# An antibody Fv against a Shewanella ABM domain

The starting design is an antibody Fv set across the strands and helices of its target, an ABM domain-containing protein from Shewanella.

Target: MGQLWINAGLVTEAGLDTDEVRLALHTLAASTVKEAGCIKFEVLQHQDNPSRFTLWEHWVSSDALSAHFEAEHTLAYLARNLTKVTYIENLTMVTNEEK

Starting design: VH: QVQLQQSGAEVKKPGESLKISCKGSGYNFSYYAIGWVRQMPGKGLEWMGIILTFNSKARYSPSFQGQVTISADKSISTAYMQWSSLKASDTAMYYCARGPPPYGNDGEIYFSTRHIIWGQGTMVTVSS VL: DIQMTQSPSTLSASVGDRVTITCRASQSISNKLAWYQQKPGKAPKLLIYQASKLSSGVPSRFSGSESGTEFTLTISSLQPDDFATYYCQQNYNSHLTFGQGTKLEIK

Here is the predicted structure of the unmutated complex.
């Protein structure tokens, strides 16, 4: 299985401080970009609804993404119950190749 | 405490419908998949299917495709398995298990057993 | 389709014995293999993940290893609590196939 391009949506859990979530996601991204298999991991906040976040991810392989979900920084983030997943899109780079 | 609580044992007749439940607590339900495993009396474990709780997209083992319906209601952190018409051969213990976080909308997962939490099981007995 | 062939199907042993249970995959599955223990009427309990990593709270007498497509669960000194049925499971693809199981009985 080749490289993975992922666009994922997160929303702040009801009643939580969005600024706390923003900081936690920043910390998660800072650690995640250091993973050997991580090509890109960026967190963007929605201007029209600041409680919503979009993750822009690029991984060398599915094994790299599996390692990410077992990493201590990822597990620490997940354990805080700060966000819910709203969508996960698997994407392909648009190229001029016909095959 | 992270746990999955399953609905109670069922005794049914062939032809009846049934919906059993699996409620997650103590964790963020939307980040994890829920899988279902069947164990017929005296037999081994059989994986039946998995559901992405955030979008309710289910993926079934070929052996179970079309035999059952897996669903979820994330607003109450609950997954379900449903039969429209039970058969005697559906007599079994049914377990739900918290699966790994998904990485796509269509049930793309790489099973990491580190995240697994098992429900206590629901015994379903189907007899005339 | 990935087949997991587990052997033996039944194993008789005494307390203190070293026991070995084997699971063979029909193709390469990397280290994507888990071992479970199940006692009658109870849910399976995870023992080993990623072929060789001990799950939290599992005694160190349990260990897992791999060689090619062959995976081994070892109990170094069998205890009374270890009499149970053991299953391997591949998590390399979405079919998540279990082995047939090995019933470990007291001799």
């Amino acid at each position: 299985m080749g490289q993975l391009w992922i666009n994922a949506g997160l929303v702040t859990e009801a009643g939580l401080d969005t600024d706390e979530v923003r900081l936690a996601l920043h910390t998660l991204a800072a650690s995640t970009v250091k993973e050997a298999g991580c090509i890109k991991f960026e967190v963007l906040q929605h201007q029209d609804n600041p409680s919503r976040f979009t993750l822009w991810e690029h991984w060398v392989s599915s094994d790299a993404l599996s390692a990410h979900f077992e990493a201590e920084h990822t597990l620490a983030y997940l354990a805080r119950n700060l966000t819910k997943v709203t969508y996960i899109e698997n994407l392909t780079m648009v190229t001029n190749e016909e095959k | 405490q992270v746990q999955l609580q399953q609905s109670g044992a069922e005794v049914k007749k062939p032809g009846e419908s049934l919906k059993i439940s699996c409620k997650g607590s103590g964790y963020n339900f939307s980040y994890y998949a829920i899988g279902w495993v069947r164990q017929m009396p005296g037999k081994g474990l059989e994986w039946m299917g998995i559901i992405l709780t955030f979008n309710s997209k289910a993926r079934y083992s070929p052996s179970f495709q079309g035999q059952v319906t897996i669903s979820a209601d994330k607003s109450i952190s609950t997954a379900y398995m449903q039969w429209s018409s039970l058969k005697a051969s559906d007599t079994a213990m049914y377990y739900c298990a918290r699966g790994p976080p998904p990485y796509g909308n269509d049930g793309e997962i790489y099973f990491s057993t580190r995240h697994i939490i098992w429900g206590q099981g629901t015994m379903v007995t189907v007899s005339s | 389709d990935i087949q997991m062939t587990q052997s033996p199907s039944t194993l008789s042993a005494s307390v203190g014995d070293r026991v070995t249970i084997t699971c063979r995959a029909s193709q390469s599955i990397s280290n994507k293999l888990a071992w479970y223990q199940q006692k009658p009427g109870k849910a399976p309990k995870l023992l080993i993940y990623q072929a060789s990593k001990l799950s939290s709270g599992v005694p160190s007498r349990f260990s897992g290893s791999e060689s090619g497509t062959e995976f081994t669960l070892t109990i170094s000194s069998l205890q009374p609590d270890d009499f149970a049925t053991y299953y391997c499971q591949q998590n390399y693809n979405s079919h998540l196939t279990f082995g047939q199981g090995t019933k470990l009985e007291i001799k």

Numbering is sequential along each chain. Heavy CDR-H1 and CDR-H2 follow the target's strand from T83 to I88, while CDR-H3 lies against the helix bearing L65 and F69. The light chain adds polar contacts to target D63 and E70. Every structure here, and every gain, loss or tie, is a computational estimate.

## The heavy-chain loops

Trial 1 substitutes P to L at heavy position 100. Predicted affinity comes out far behind the starting design, our current lead. The proline makes no steady target contact, yet the variant has no reliable pose. The ring may help shape CDR-H3.

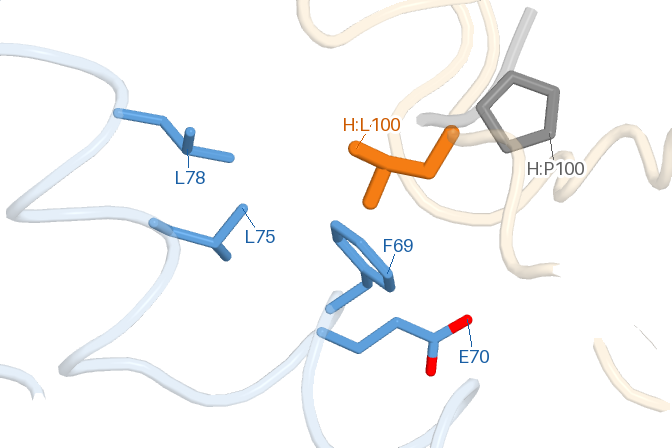
Heavy P to L at 100 near target F69, E70, L75 and L78, with the old side chain gray, the new orange and the target blue. These views use one predicted model apiece and draw its polar contacts as dashes; the text goes by what most predictions agree on, which may be fewer bonds.

If the binder takes on Y to K at heavy position 32, in trial 2, engagement will likely be severely impaired. The tyrosine only grazes target L78, and the variant cannot be placed confidently. Perhaps the ring supports the loop, or a charge is unwelcome beside leucine.

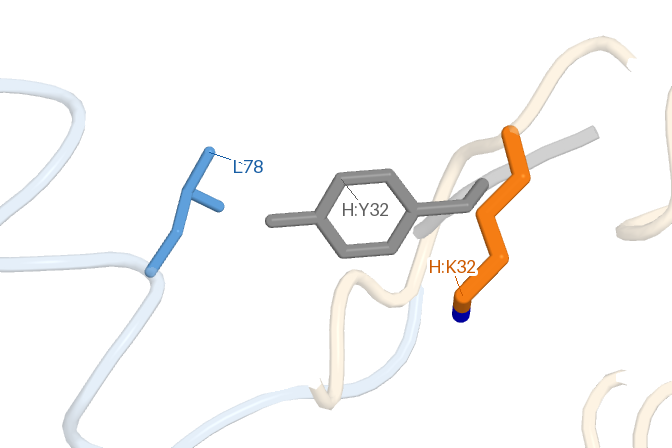
Heavy Y to K at 32, with target L78.

Once trial 3 adopts Y to L at heavy position 31 and P to L at heavy 101, modelled binding is much looser. Heavy Y31 lies against target L10, L78, T83 and V85 and hydrogen-bonds to T83; heavy P101 rests on target F69. With no dependable new pose, either loss could be responsible.

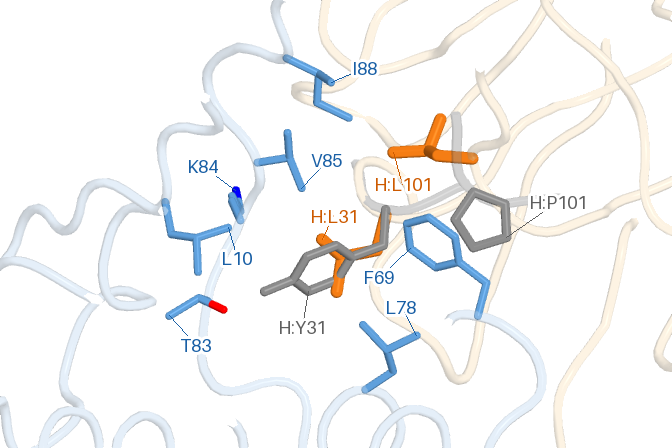
Heavy Y to L at 31 and P to L at 101, with target L10, F69, L78, T83 and V85.

For trial 4, S to W at heavy position 30 and Y to H at heavy 110, the prediction is a large decrease in binding. The serine hydrogen-bonds to the target's V85 backbone, and the tyrosine covers target S66 and F69. The variant's placement is uncertain, but tryptophan may be too bulky so near the strand.

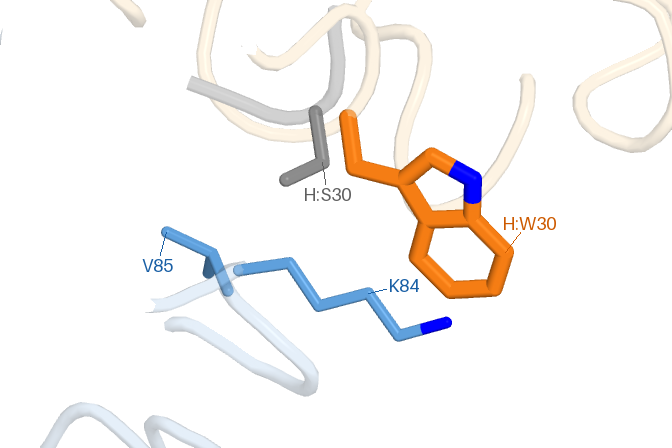
Heavy S to W at 30, with target K84 and V85.

Trial 5 pairs F to W at heavy position 54 with S to K at heavy 112, and computed affinity falls behind the current lead. The phenylalanine spans target V85 to I88, and the serine hydrogen-bonds to target E70. Lysine could in principle pair with that glutamate, but no convincing pose emerges.

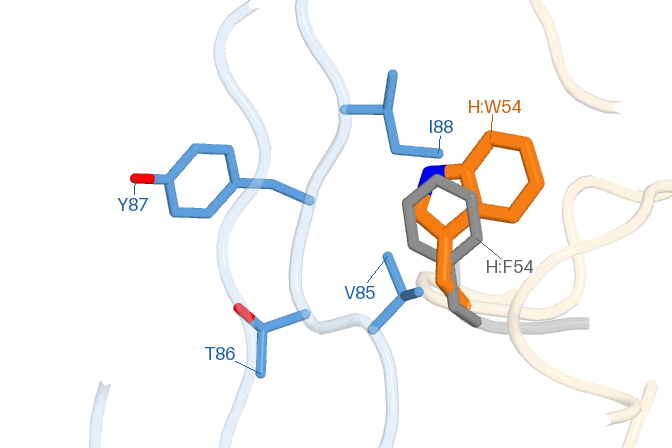
Heavy F to W at 54, with target V85 through I88.

With Y to W at heavy position 27 and Y to L at heavy 32, trial 6 is expected to impair engagement badly. The tyrosines merely brush target N81 and L78, respectively, and the new pose is unresolved. Both replacements of heavy Y32 accompany steep losses, suggesting a structural role.

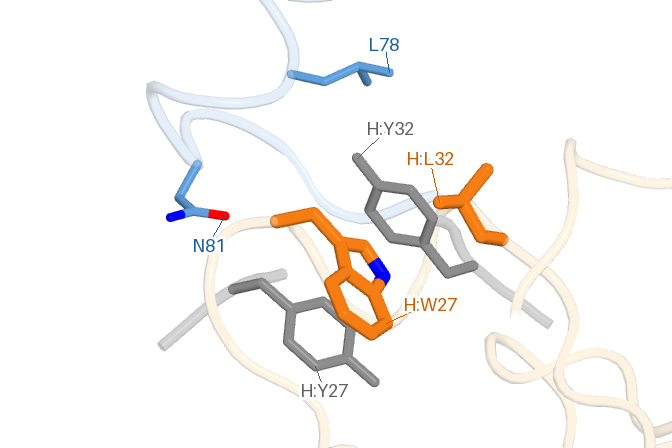
Heavy Y to W at 27 and Y to L at 32, with target L78 and N81.

## The hydrophobic face and its rim

Trial 7 adopts Y to W at heavy position 31 and N to Y at light position 91. Modelled binding is much tighter, and this becomes the current lead. Heavy W31 keeps the contacts with target L10, L78 and V85 and the hydrogen bonds to T83; its broader ring plausibly covers that greasy patch better. Light Y91 grazes target S66 and E70, where asparagine had no steady contact. Heavy R114 gains a salt bridge to target E72, while light K32 loses its bridge to target D63. Neither substitution can take sole credit.

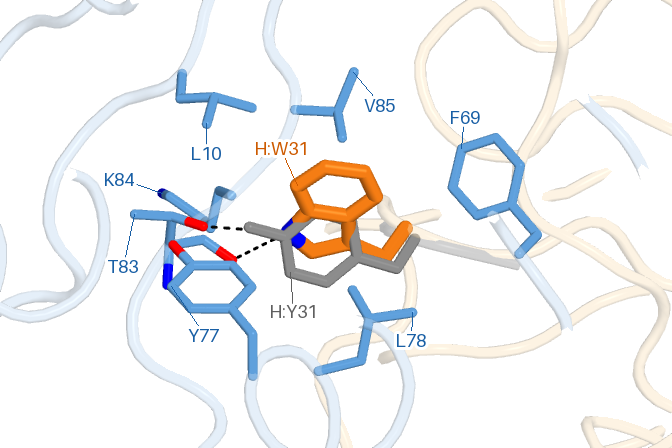
Heavy Y to W at 31, with target L10, Y77, L78, T83 and V85.

For Y to H at heavy position 27 and P to L at heavy 102, in trial 8, the computed change in binding is a sharp decrease. In the current lead, the tyrosine skims target N81 and the proline has no steady partner. The variant lacks a trustworthy pose; altered loop shape is one possible cause.

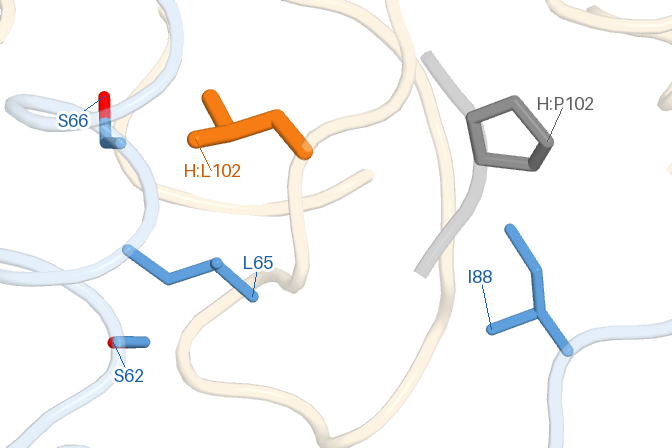
Heavy P to L at 102, with the variant laid onto the earlier design's pose beside target S62, L65, S66 and I88.

Trial 9 combines N to K at heavy position 28 with F to Y at heavy 54. Predicted affinity trails the current lead by a long way. The asparagine hydrogen-bonds to target E13, N81 and T83, and the phenylalanine sits on target V85, Y87 and I88. Without a credible new pose, I cannot separate the lost amide from the added hydroxyl.

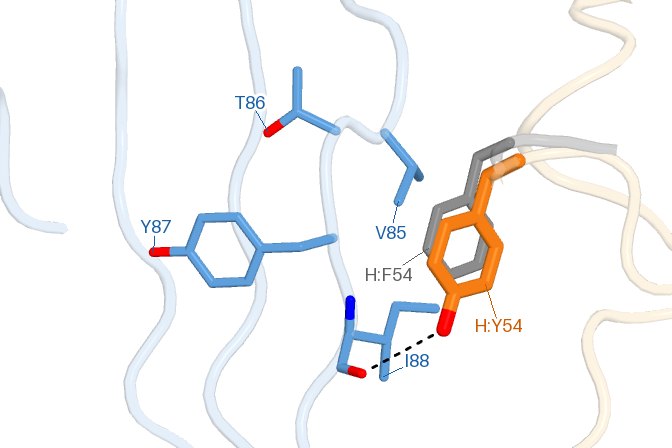
Heavy F to Y at 54, with target V85 through I88.

Given N to Q at heavy position 28 and K to H at light 32, in trial 10, engagement will likely be preserved, and the current lead stays. Glutamine keeps the hydrogen bond to target E13 but loses those to N81 and T83. Histidine gives up lysine's bond to target S66 and just reaches D63. These rim bonds appear negotiable.

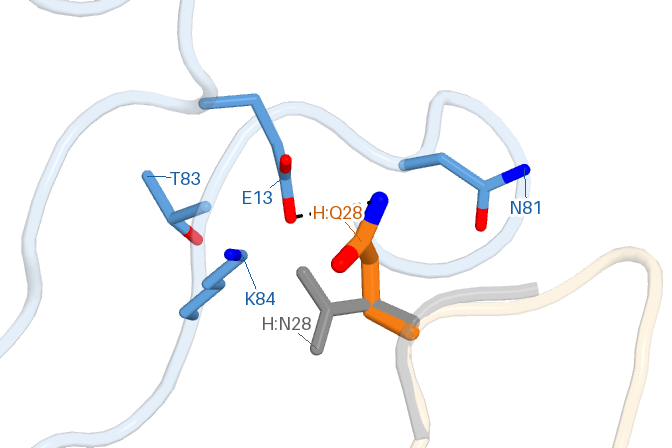
Heavy N to Q at 28, with target E13, N81, T83 and K84.

Once trial 11 adopts Y to W at heavy position 103, the binder is predicted to bind more tightly, making this the current lead. Tyrosine contacts target L65 and F69. Tryptophan keeps both, extends to I6, A8, V85 and I88, and hydrogen-bonds to E57. The indole seems to fill the space between helix and sheet while satisfying its NH, outweighing contacts lost from heavy R114 and H115 to target L75.

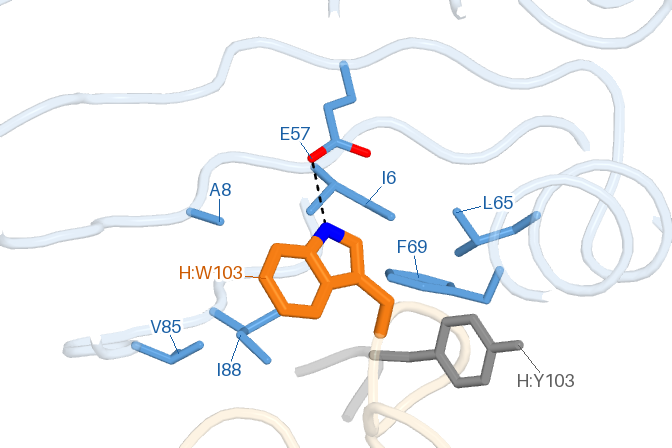
Heavy Y to W at 103, with target I6, A8, E57, L65, F69, V85 and I88.

## CDR-H1 and the polar contacts of CDR-H3

For trial 12, S to T at heavy position 30 and Y to N at heavy 110, the prediction is an increase in binding, and both carry forward. Threonine retains the hydrogen bond to the target's V85 backbone and adds packing against that residue, presumably through its methyl. Asparagine trades a glancing contact with target S66 for a hydrogen bond to the S62 backbone. Either could contribute.

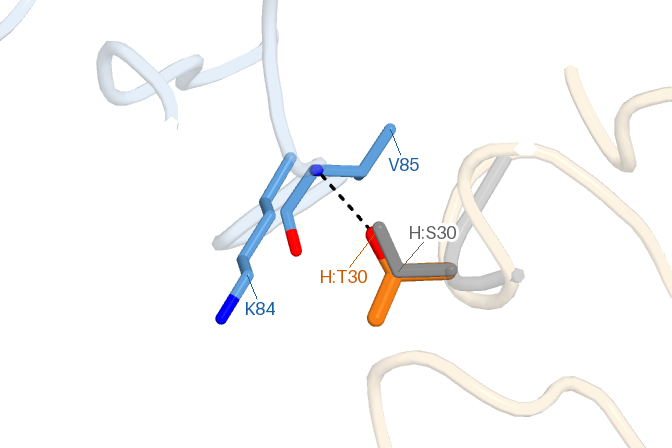
Heavy S to T at 30, with target K84 and V85.

Trial 13 makes N to T at heavy position 28 and S to G at heavy 112. Computed affinity comes out even, so neither is kept. Threonine hydrogen-bonds to target E13 and N81 but drops the T83 bond, while glycine forfeits serine's bond to target E70. Either these exposed bonds matter little or the changes offset each other.

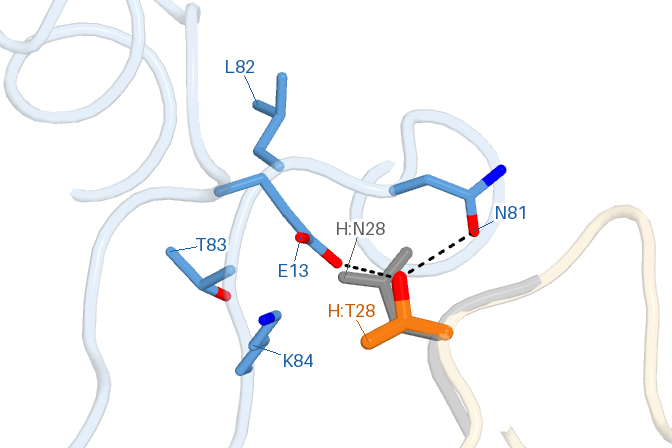
Heavy N to T at 28, with target E13, N81, T83 and K84.

If the binder takes on G to L at heavy position 26, in trial 14, engagement is expected to hold steady, leaving the current lead in place. Both residues hydrogen-bond to target N81 through their own backbone, and the added side chain finds no partner.

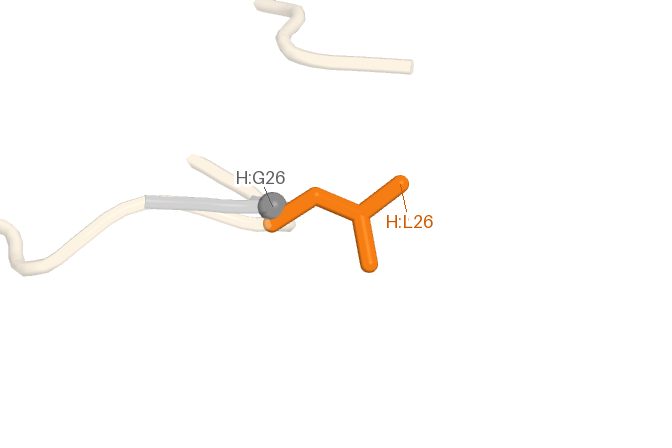
Heavy G to L at 26, with no target residue close enough to draw.

With Y to A at heavy position 27, trial 15 binds more loosely in the model. Both residues only skim target N81. However, heavy N28 loses packing against target E13 and N81, and heavy P102 against target I88, despite some new contacts from heavy W103 and H115. I infer that the tyrosine braces the loop, consistent with the earlier losses involving tryptophan and histidine here.

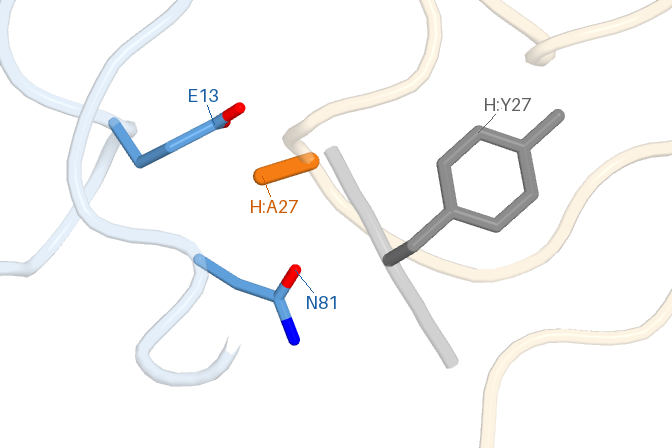
Heavy Y to A at 27, with the old binder laid onto the new pose beside target E13 and N81.

For G to H at heavy position 26, in trial 16, essentially no change in binding is predicted, and glycine stays. The backbone hydrogen bond to target N81 disappears, but heavy N28 gains one, which may compensate.

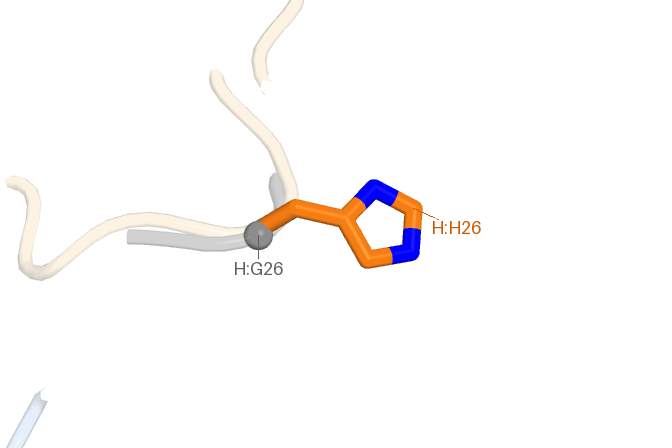
Heavy G to H at 26, with no target residue near enough to show.

Trial 17 substitutes T to M at heavy position 30, and predicted affinity lands far behind the current lead. Methionine lies against target K84, losing threonine's hydrogen bond and packing at V85. Heavy G26 also loses its bond to target N81. Together with the tryptophan variant, this suggests the position needs a small hydroxyl-bearing residue.

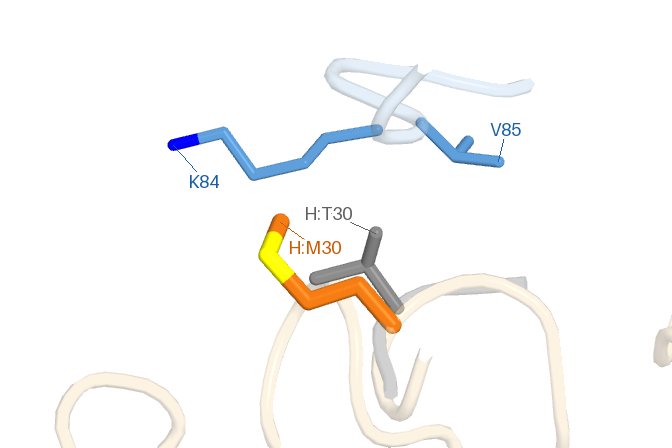
Heavy T to M at 30, with target K84 and V85.

## What the target asks of a binder

The best design is that of trial 12, carrying heavy T30, W31, W103 and N110 and light Y91. It is predicted to bind far better than the starting design, with a confidently modelled interface.

Final design: VH: QVQLQQSGAEVKKPGESLKISCKGSGYNFTWYAIGWVRQMPGKGLEWMGIILTFNSKARYSPSFQGQVTISADKSISTAYMQWSSLKASDTAMYYCARGPPPWGNDGEINFSTRHIIWGQGTMVTVSS VL: DIQMTQSPSTLSASVGDRVTITCRASQSISNKLAWYQQKPGKAPKLLIYQASKLSSGVPSRFSGSESGTEFTLTISSLQPDDFATYYCQQYYNSHLTFGQGTKLEIK

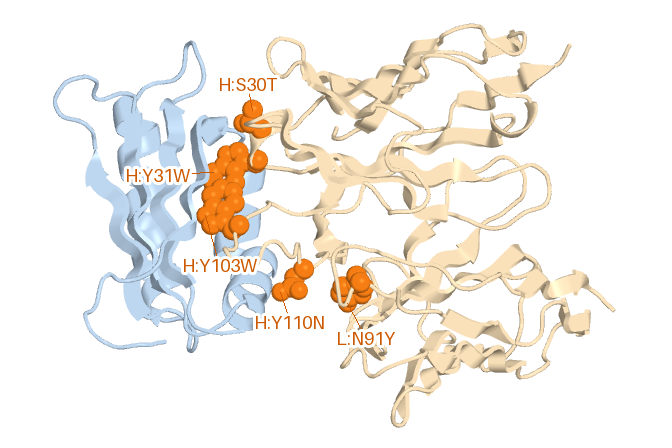
The whole final complex, target pale blue and binder pale orange, with side chains that differ from the start as orange spheres.

The predictions favor large aromatics on the target's hydrophobic surfaces. The clearest case is heavy W103, between helix and sheet and bonded to target E57. Heavy W31 covers target L10, Y77, L78 and V85, and heavy F54 covers V85, Y87 and I88, though neither was tested alone.

Around that core, they favor short polar side chains that reach the target's backbone: threonine at heavy 30 for V85 and asparagine at heavy 110 for S62. Heavy R114 and light K32 meet the target's acidic E72 and D63. Heavy 26 is tolerant, and heavy 28 accepted glutamine or threonine in paired substitutions.

They disfavor long or bulky residues at heavy 30, and replacing heavy Y27, Y32 or P100 despite their sparse target contacts. Heavy P101 and P102 are also best left alone, although that evidence comes only from paired substitutions.